Researcher: The target is a GIY-YIG nuclease family protein from Idiomarina sp. 29L.

Target sequence: MSWFVYILKCSDNTYYTGVTKDLKRRVEEHNGDDKKAAKYTKSRRPVCLFWSEPHESRSSACQREAAIKRMRRTEKVELASGV

Starting antibody Fv, with heavy (HC) and light (LC) chains each numbered sequentially: VH: QVQLPESGPRLVKPSETLSLTCSVSGESITGRNVAWTWIRQHPGKGLEWIGNILSDGSTNYSPSLKTRLTISIDTSKNQFYLRLNSATAADTAVYYCARSPGFPLSLTLLTPTMNVWGQGTTVTVSS VL: DIVMTQSPLSLPVTPGEPASISCRSSQSLLFESGLSALDWYLQKPGQSPQLLIYLAFMRFSGVPDRFSGSGSGTYFTLKISRVEAEDVGVYYCMQYFNNRGTFGQGTKVEIK

Structure prediction before any mutation:
């Protein structure tokens, strides 16, 4: 029903942003499925869920994902802490 | 480093109000997606979740304590508080405060994952 | 009310051996996102509790990789692949699905 924009914190302390309908499955794929993981996260395992945000549509989630990808590191950190 | 010292009277008489303060240092209590939580532990027993408060003043309370319980926040002092009315000996416990960073898993639900805990303060309710 | 039941309540261990603790909820803790509202905490002797695992399977920062969490919905497991002496204490699961927390009874892990 809902779409989720998410941020992962990678082992090298960089961040990865994506969209999914199932956060547990997607995080498990990033950490353990070489075919379904993103290239970025596969080389930076383990990754952990840092932040997520529900959206009612894929379009809304994808717009939010794009906006987050343009954020600086400090802005992403502030997003997760709520400041 | 976020630190959460608890303070308040160590001895409370039955029927009086148990009042505790959690002083937050290293972070502003006004964080949008953070919940501030009280937990207690009776002598020789396990942990009991009491309730939490968000920076907007909204609260969630344990059903067993709800009728006697008030949790409040003072952003100017960077503190949040526990008040438990009509204390009895059954309220004797170590009281902890804790910080829960929020994931917006849904618009109406914050995760109360408690990633920073205070050191705890012992309160005895006795004549 | 959501009831959380841990098993076993007491777990004597030998260092170097694996340990497993289970936690069962009376209701599903599963969010629409696929995440389950279940944490694991450790209270070492004389200390405040500390977070080990959140969202059933995510290891908190600084927690050794010998700790792992699994499960979804109503049944959850914490595993320690090789117990060390510093792992003694009381382990608690906690649900937070209904905007309120509920701890399990605790599992005391101690060296045999």
């Amino acid at each position: 029903m809902s779409w989720f924009v998410y941020i992962l914190k990678c082992s090298d302390n960089t961040y990865y942003t994506g969209v999914t309908k199932d956060l547990k499955r997607r995080v498990e794929e990033h950490n353990g499925d070489d075919k379904k993981a993103a290239k970025y996260t596969k080389s930076r395992r383990p990754v952990c869920l840092f932040w997520s945000e529900p959206h009612e549509s894929r379009s809304s989630a994808c717009q939010r994902e794009a906006a987050i990808k343009r954020m600086r590191r400090t802005e992403k950190v502030e997003l997760a802490s709520g400041v | 480093q976020v630190q959460l010292p608890e303070s308040g009277p160590r001895l409370v008489k039955p029927s009086e109000t148990l009042s505790l303060t959690c002083s937050v240092s290293g972070e502003s209590i006004t964080g949008r997606n953070v919940a501030w939580t009280w937990i207690r532990q009776h002598p020789g027993k396990g942990l009991e979740w009491i309730g939490n408060i968000l920076s907007d003043g909204s609260t969630n309370y344990s059903p067993s304590l709800k009728t006697r319980l008030t949790i409040s926040i003072d952003t100017s002092k960077n503190q949040f508080y526990l008040r438990l009315n009509s204390a009895t000996a059954a309220d004797t416990a170590v009281y902890y405060c804790a910080r829960s960073p929020g994931f917006p898993l849904s618009l109406t639900l914050l995760t109360p994952t408690m990633n920073v805990w205070g050191q705890g303060t012992t309160v005895t309710v006795s004549s | 009310d959501i009831v959380m039941t841990q098993s076993p309540l007491s777990l004597p261990v030998t260092p170097g051996e694996p340990a497993s603790i289970s936690c069962r909820s009376s209701q599903s803790l599963l969010f629409e996102s696929g995440l389950s509202a279940l944490d694991w905490y450790l209270q070492k002797p004389g200390q405040s509790p500390q977070l080990l695992i959140y969202l059933a399977f995510m290891r908190f920062s600084g927690v050794p990789d010998r700790f792992s969490g699994s499960g979804s919905g109503t049944y959850f497991t914490l595993k320690i692949s090789r117990v060390e002496a510093e792992d003694v204490g009381v382990y608690y699961c906690m649900q937070y699905f209904n905007n309120r927390g509920t701890f399990g009874q605790g599992t005391k892990v101690e060296i045999k």

Modeller: Every structure and binding outcome here comes from computation, with no experimental measurement behind it.

Researcher: What does LC M58L, in CDR-L2, do?

Modeller: The model finds this candidate far less likely to bind. Methionine rests against target V27 and C48, whereas leucine leaves no reliable pose. Both are hydrophobic, so the site may need methionine's longer, unbranched shape.

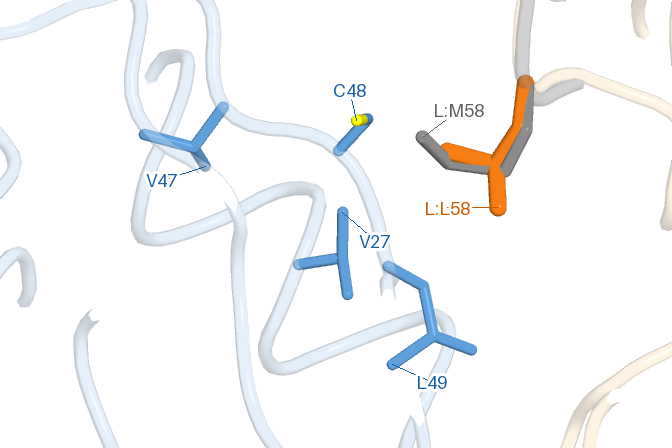
LC M58L is overlaid on the earlier pose, with the old side chain gray, the new one orange, and target V27, V47, C48 and L49 blue. Each close-up shows one of several predicted models, with close polar atoms joined by dashes; some don't hold up in repeat predictions, and the text doesn't count them.

Researcher: How about LC E32D in CDR-L1 together with LC M58F?

Modeller: Binding is predicted to be much less likely. LC E32 touches target M1 and hydrogen-bonds to S2, but the shorter aspartate holds no steady contact. The pose changes, with the phenylalanine against target K9, C10, S11, V47 and C48. Neither mutation can be blamed alone.

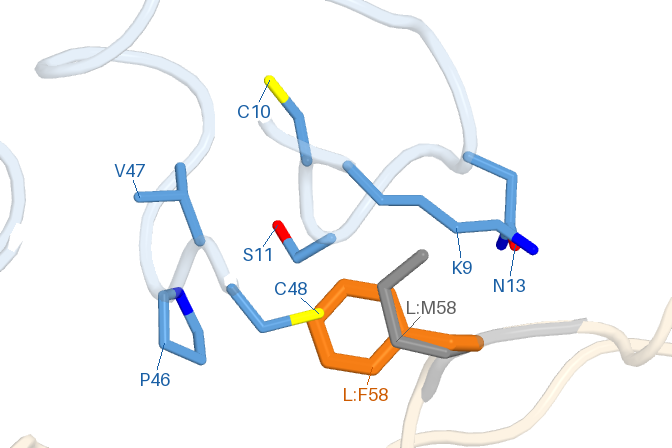
LC M58F is shown in the new pose with target K9, C10, S11, V47 and C48.

Researcher: And HC S106H, in CDR-H3?

Modeller: By the model, it is about as likely to bind as the parent sequence. Serine only grazes target P54 and histidine finds no lasting partner, so little is lost.

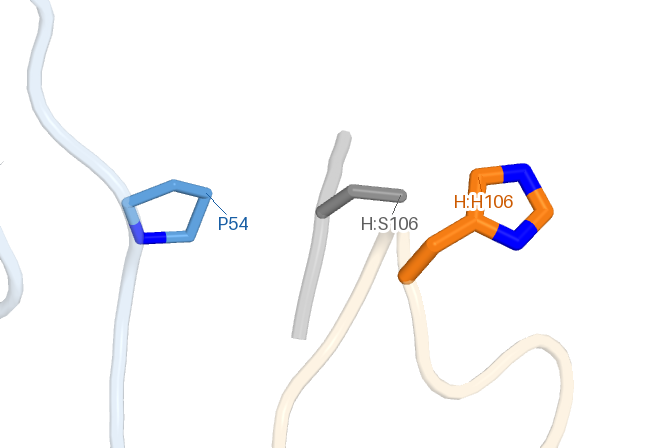
HC S106H is shown with target P54.

Researcher: What happens with LC G34F, in CDR-L1?

Modeller: This candidate is far less likely to bind, by the model. Glycine brushes target D22 and K24, and phenylalanine gives no dependable pose. The loop may lack room for a ring, or need glycine's backbone freedom.

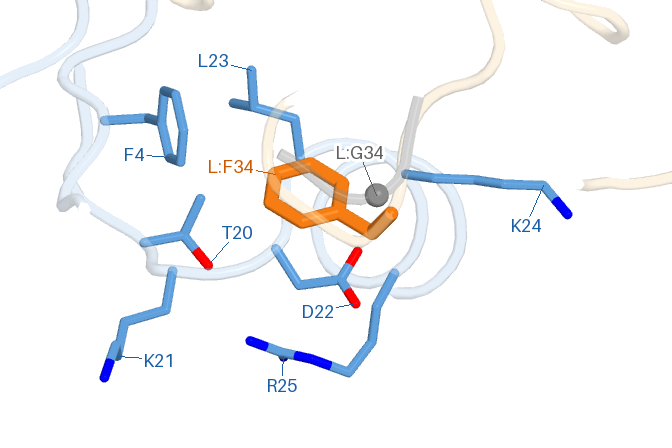
LC G34F is overlaid on the earlier pose near target D22, L23 and K24.

Researcher: What about HC S106I?

Modeller: The predicted chance of binding hardly moves. Isoleucine trades serine's faint touch on target P54 for contact with S52 and E53, without evident benefit, so serine stays.

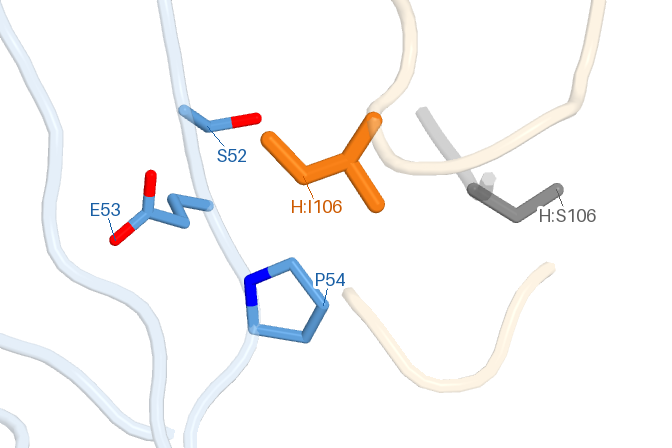
HC S106I is shown in the new pose with target S52, E53 and P54.

Researcher: How do HC G102K and HC L105Q fare together in CDR-H3?

Modeller: The model rates this candidate more likely to bind, and it becomes the parent sequence. HC 102 has no steady contact before or after, and glutamine loses leucine's light touch on target S52 and P54. Elsewhere, HC N33 gains contact with target S81, and HC T111 with target A80. The benefit may be indirect, and cannot be assigned to either mutation.

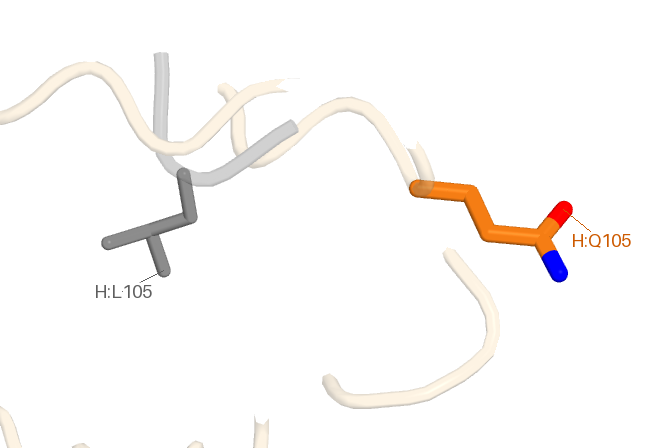
HC L105Q is shown in the new pose, with no target residue close enough to draw.

Researcher: What about LC L55Y with LC F57L, in CDR-L2?

Modeller: The pair makes binding far less likely in the model, and no pose is trustworthy. In the parent sequence, LC L55 skims target L49, while LC F57 lies against target helix residues K24, V27 and E28. Losing that ring could be costly, though the added tyrosine might also crowd the site.

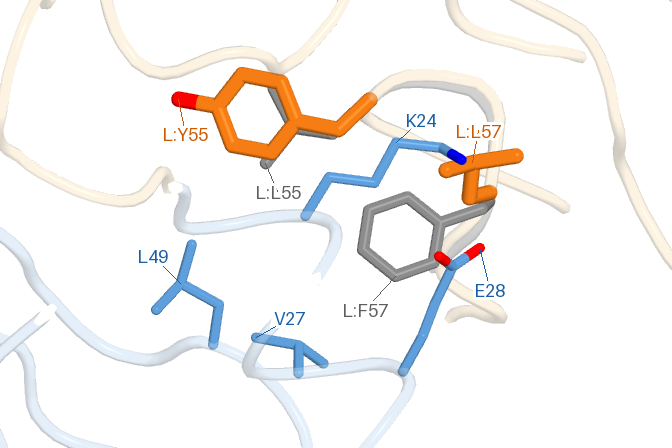
LC L55Y and F57L are overlaid on the earlier pose with target K24, V27, E28 and L49.

Researcher: And HC S100A, in CDR-H3?

Modeller: It is predicted to be less likely to bind. Neither residue holds on to the target, and HC T111 even gains contact with target F50. The contacts don't explain the decline.

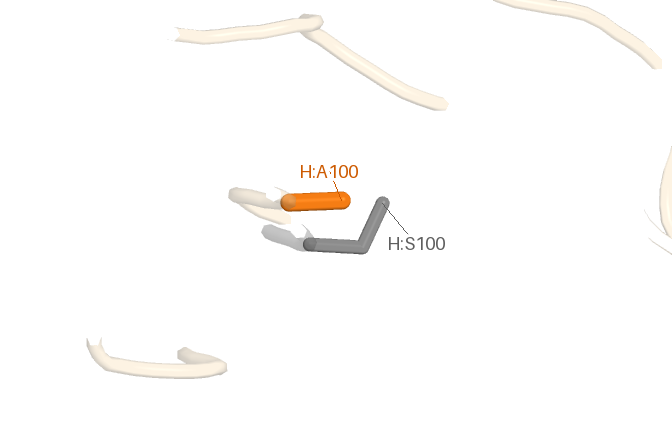
HC S100A is shown with no target residue close enough to draw.

Researcher: What does LC S33E do in CDR-L1?

Modeller: Binding becomes less likely, by the model. Serine nestles against target F4 and L23, with a backbone hydrogen bond to L23, while glutamate merely grazes M1. LC E32 gains contact with target F4 but loses its hydrogen bonds to S2, and HC L107 leaves target P54. A longer, charged side chain probably suits this hydrophobic spot poorly.

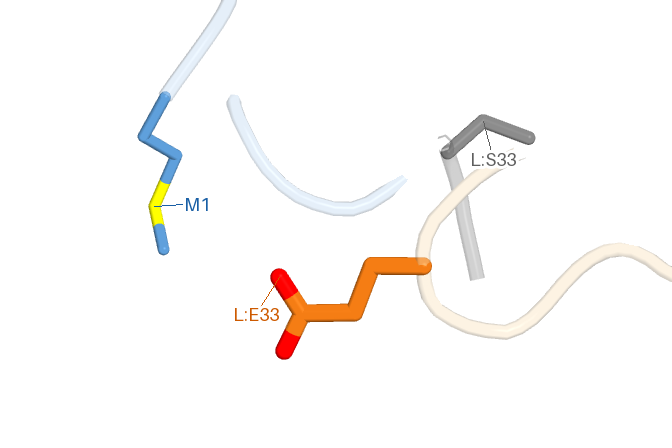
LC S33E is shown in the new pose with target M1.

Researcher: How about HC L109F, in CDR-H3?

Modeller: The model sees no real change in the likelihood of binding, so leucine stays. A faint contact with target S52 becomes a hydrogen bond between backbones, while HC L107 loses target P54. These may cancel out.

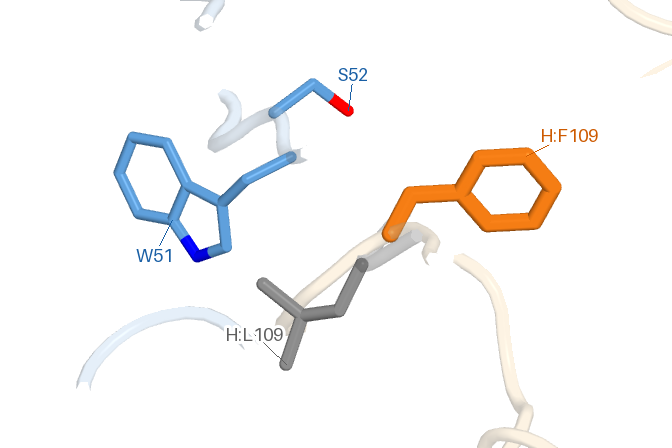
HC L109F is shown with target W51 and S52.

Researcher: And LC F57R?

Modeller: This candidate is much less likely to bind, by the model, and has no reliable pose. Phenylalanine covers target K24, V27 and E28. Arginine could in principle pair with E28, but the patch seems to prefer a flat hydrophobic ring, consistent with the earlier candidate carrying leucine here.

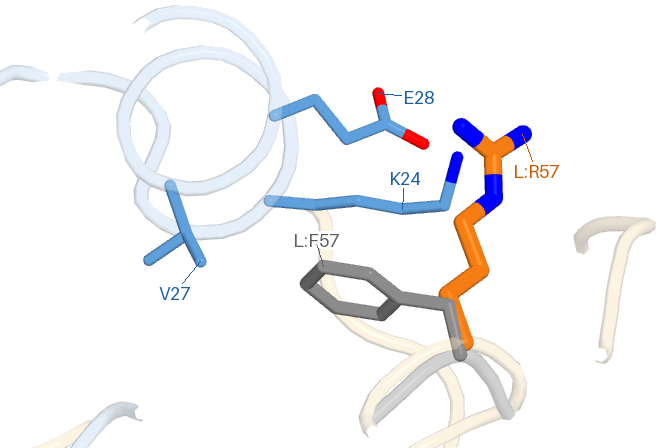
LC F57R is overlaid on the earlier pose with target K24, V27 and E28.

Researcher: What comes of LC G34N with LC L35P, in CDR-L1?

Modeller: Predicted binding is far less likely, with no settled pose. The glycine sits lightly against target D22 and K24, and the leucine contacts L23, K24 and L49. Both replacements restrict the backbone and may distort the loop, but their effects can't be separated.

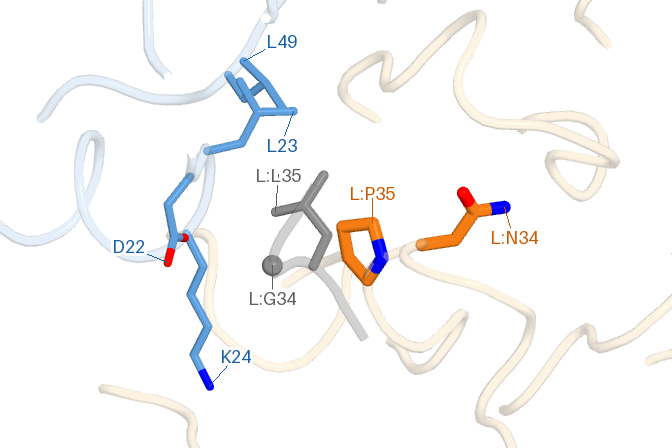
LC G34N and L35P are shown with target D22, L23, K24 and L49.

Researcher: What about LC S33A with the framework mutation LC Y54W?

Modeller: The model makes this one far less likely to bind. Alanine keeps serine's contacts and adds a backbone hydrogen bond to target K24. Tyrosine brushes target C48 and L49, tryptophan only L49. Elsewhere, LC E32 loses its hydrogen bonds to target S2, and HC N33 its contact with target S81. Those losses may matter, but either mutation could be responsible.

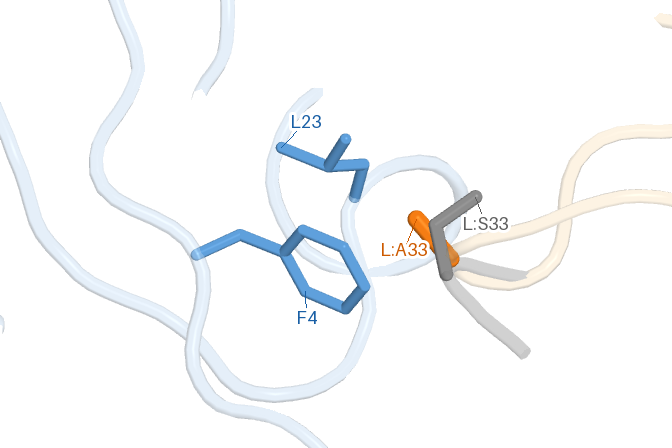
LC S33A is shown with target F4 and L23.

Researcher: And HC N33L, in CDR-H1, with LC L35A?

Modeller: Together they leave the antibody much less likely to bind, by the model, and its placement is uncertain. The asparagine hydrogen-bonds to the backbone of target L79 and A80 and touches S81 and G82. Leucine's side chain cannot make such bonds, while alanine at LC 35 offers less surface to target L23, K24 and L49. Either loss could contribute.

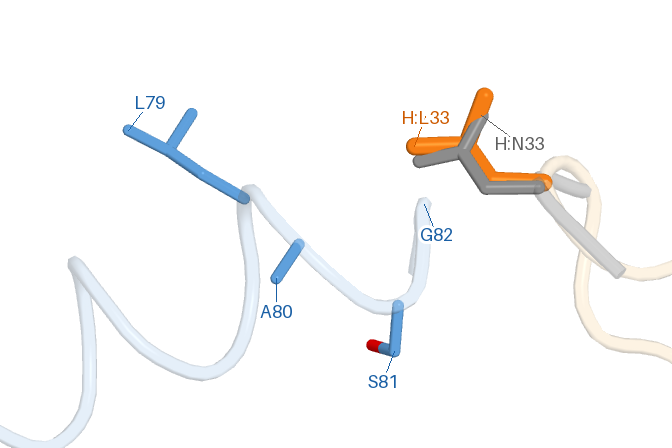
HC N33L is overlaid on the earlier pose with target L79, A80, S81 and G82.

Researcher: What does HC T113V do in CDR-H3?

Modeller: Binding is about equally likely in the model, and threonine stays. Neither residue makes steady target contact, so the hydroxyl seems dispensable.

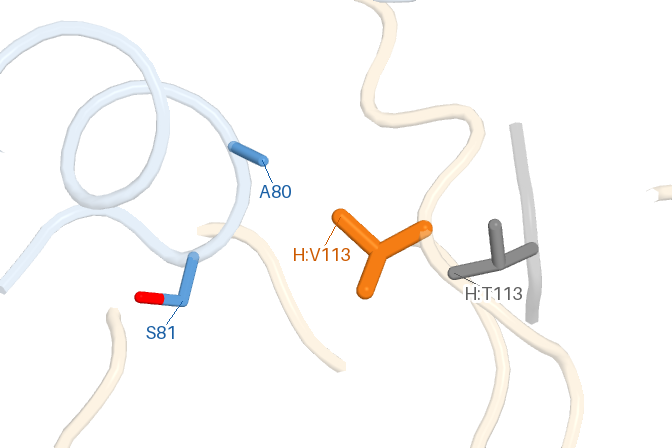
HC T113V is shown with target A80 and S81.

Researcher: And its neighbour, HC P112L?

Modeller: This candidate is more likely to bind, by the model, and becomes the parent sequence. Proline contacts target L49 and F50, whereas leucine has no steady partner, and the pose shifts. HC R99 gains a hydrogen bond to the backbone of target S81, HC P101 meets target V83, and HC F103 meets target L49. HC N33, L107 and T111 lose contact with target S81, P54 and A80, respectively. Removing proline's constraint may let the loop settle more favorably.

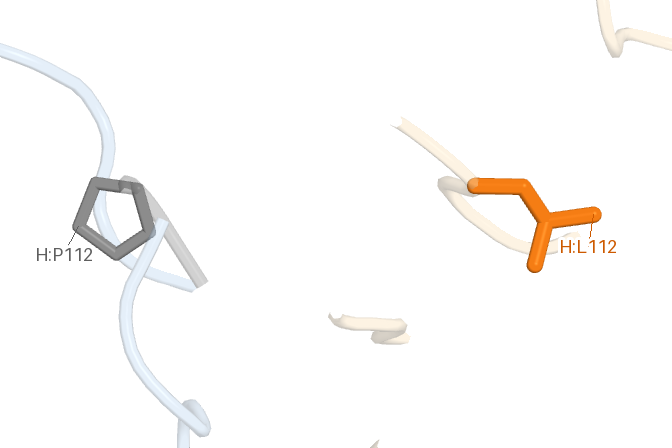
HC P112L is shown in the new pose, with no target residue close enough to draw.

Researcher: How does HC P101K fare in the same loop?

Modeller: Its predicted chance of binding is essentially unchanged, so proline stays. Contacts with target S81, G82 and V83 give way to a hydrogen bond to the F50 backbone, and LC M58 gains target L49. However, HC F103 loses target W51 and S52, and HC Q105 its hydrogen bond to target S52. The exchange appears roughly even.

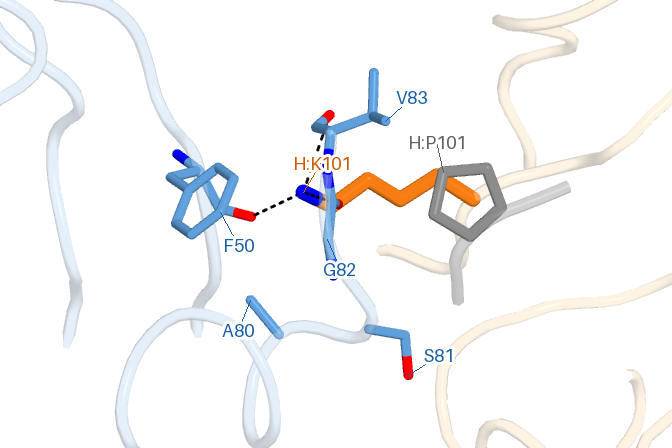
HC P101K is shown with target F50, S81, G82 and V83.

Researcher: What about HC P104Y with HC Q105Y, also in CDR-H3?

Modeller: The model judges binding far less likely. Tyrosine at HC 104 keeps proline's contact with target P54 and adds a backbone hydrogen bond to S52. At HC 105, glutamine's hydrogen bond to target S52 gives way to a faint touch on F4. HC F103 also loses target S52, though HC L107 regains target P54. Two large rings may strain the loop, but neither is tested alone.

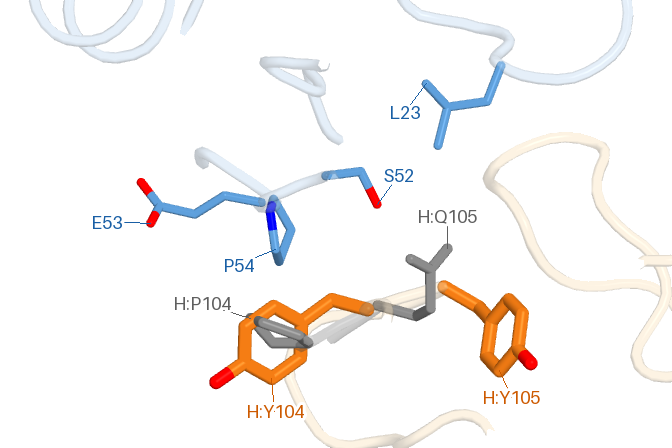
HC P104Y and Q105Y are shown with target L23, S52, E53 and P54.

Researcher: Which design is best overall?

Modeller: The one carrying HC G102K, L105Q and P112L. By the model it is far more likely to bind than the start, and its interface is predicted with confidence.

Final sequence: VH: QVQLPESGPRLVKPSETLSLTCSVSGESITGRNVAWTWIRQHPGKGLEWIGNILSDGSTNYSPSLKTRLTISIDTSKNQFYLRLNSATAADTAVYYCARSPKFPQSLTLLTLTMNVWGQGTTVTVSS VL: DIVMTQSPLSLPVTPGEPASISCRSSQSLLFESGLSALDWYLQKPGQSPQLLIYLAFMRFSGVPDRFSGSGSGTYFTLKISRVEAEDVGVYYCMQYFNNRGTFGQGTKVEIK

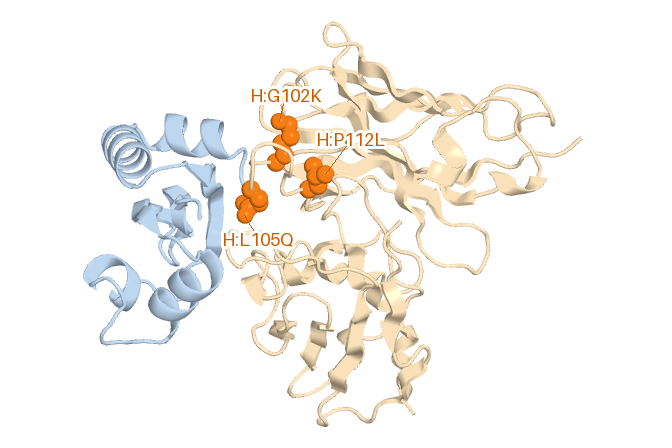
The final complex shows the target in pale blue and the binder in pale orange, with side chains that differ from the start as orange spheres.

Researcher: What does this target want from a binder?

Modeller: The predictions favor keeping the LC contacts: aromatic F57 and flexible, hydrophobic M58 around target V27, leucine at LC 35 against target L23 and K24, and small residues at LC 33 and 34. Glutamate at LC 32 hydrogen-bonds to target S2, and tyrosine at LC 54 to the backbone of target L49.

On the HC, they favor aromatic F103 against target L49, W51 and S52, and polar Q105 bonding to target S52. HC N33, R99 and N115 supply hydrogen bonds to the target backbone at L79, S81 and G82. Leucine is preferred to proline at HC 112, apparently through loop shape.

They disfavor leucine at LC 58, arginine at LC 57, glutamate at LC 33, bulk at LC 34, alanine at HC 100 and paired tyrosines at HC 104 and 105. The predicted gains come from CDR-H3, with the LC left intact.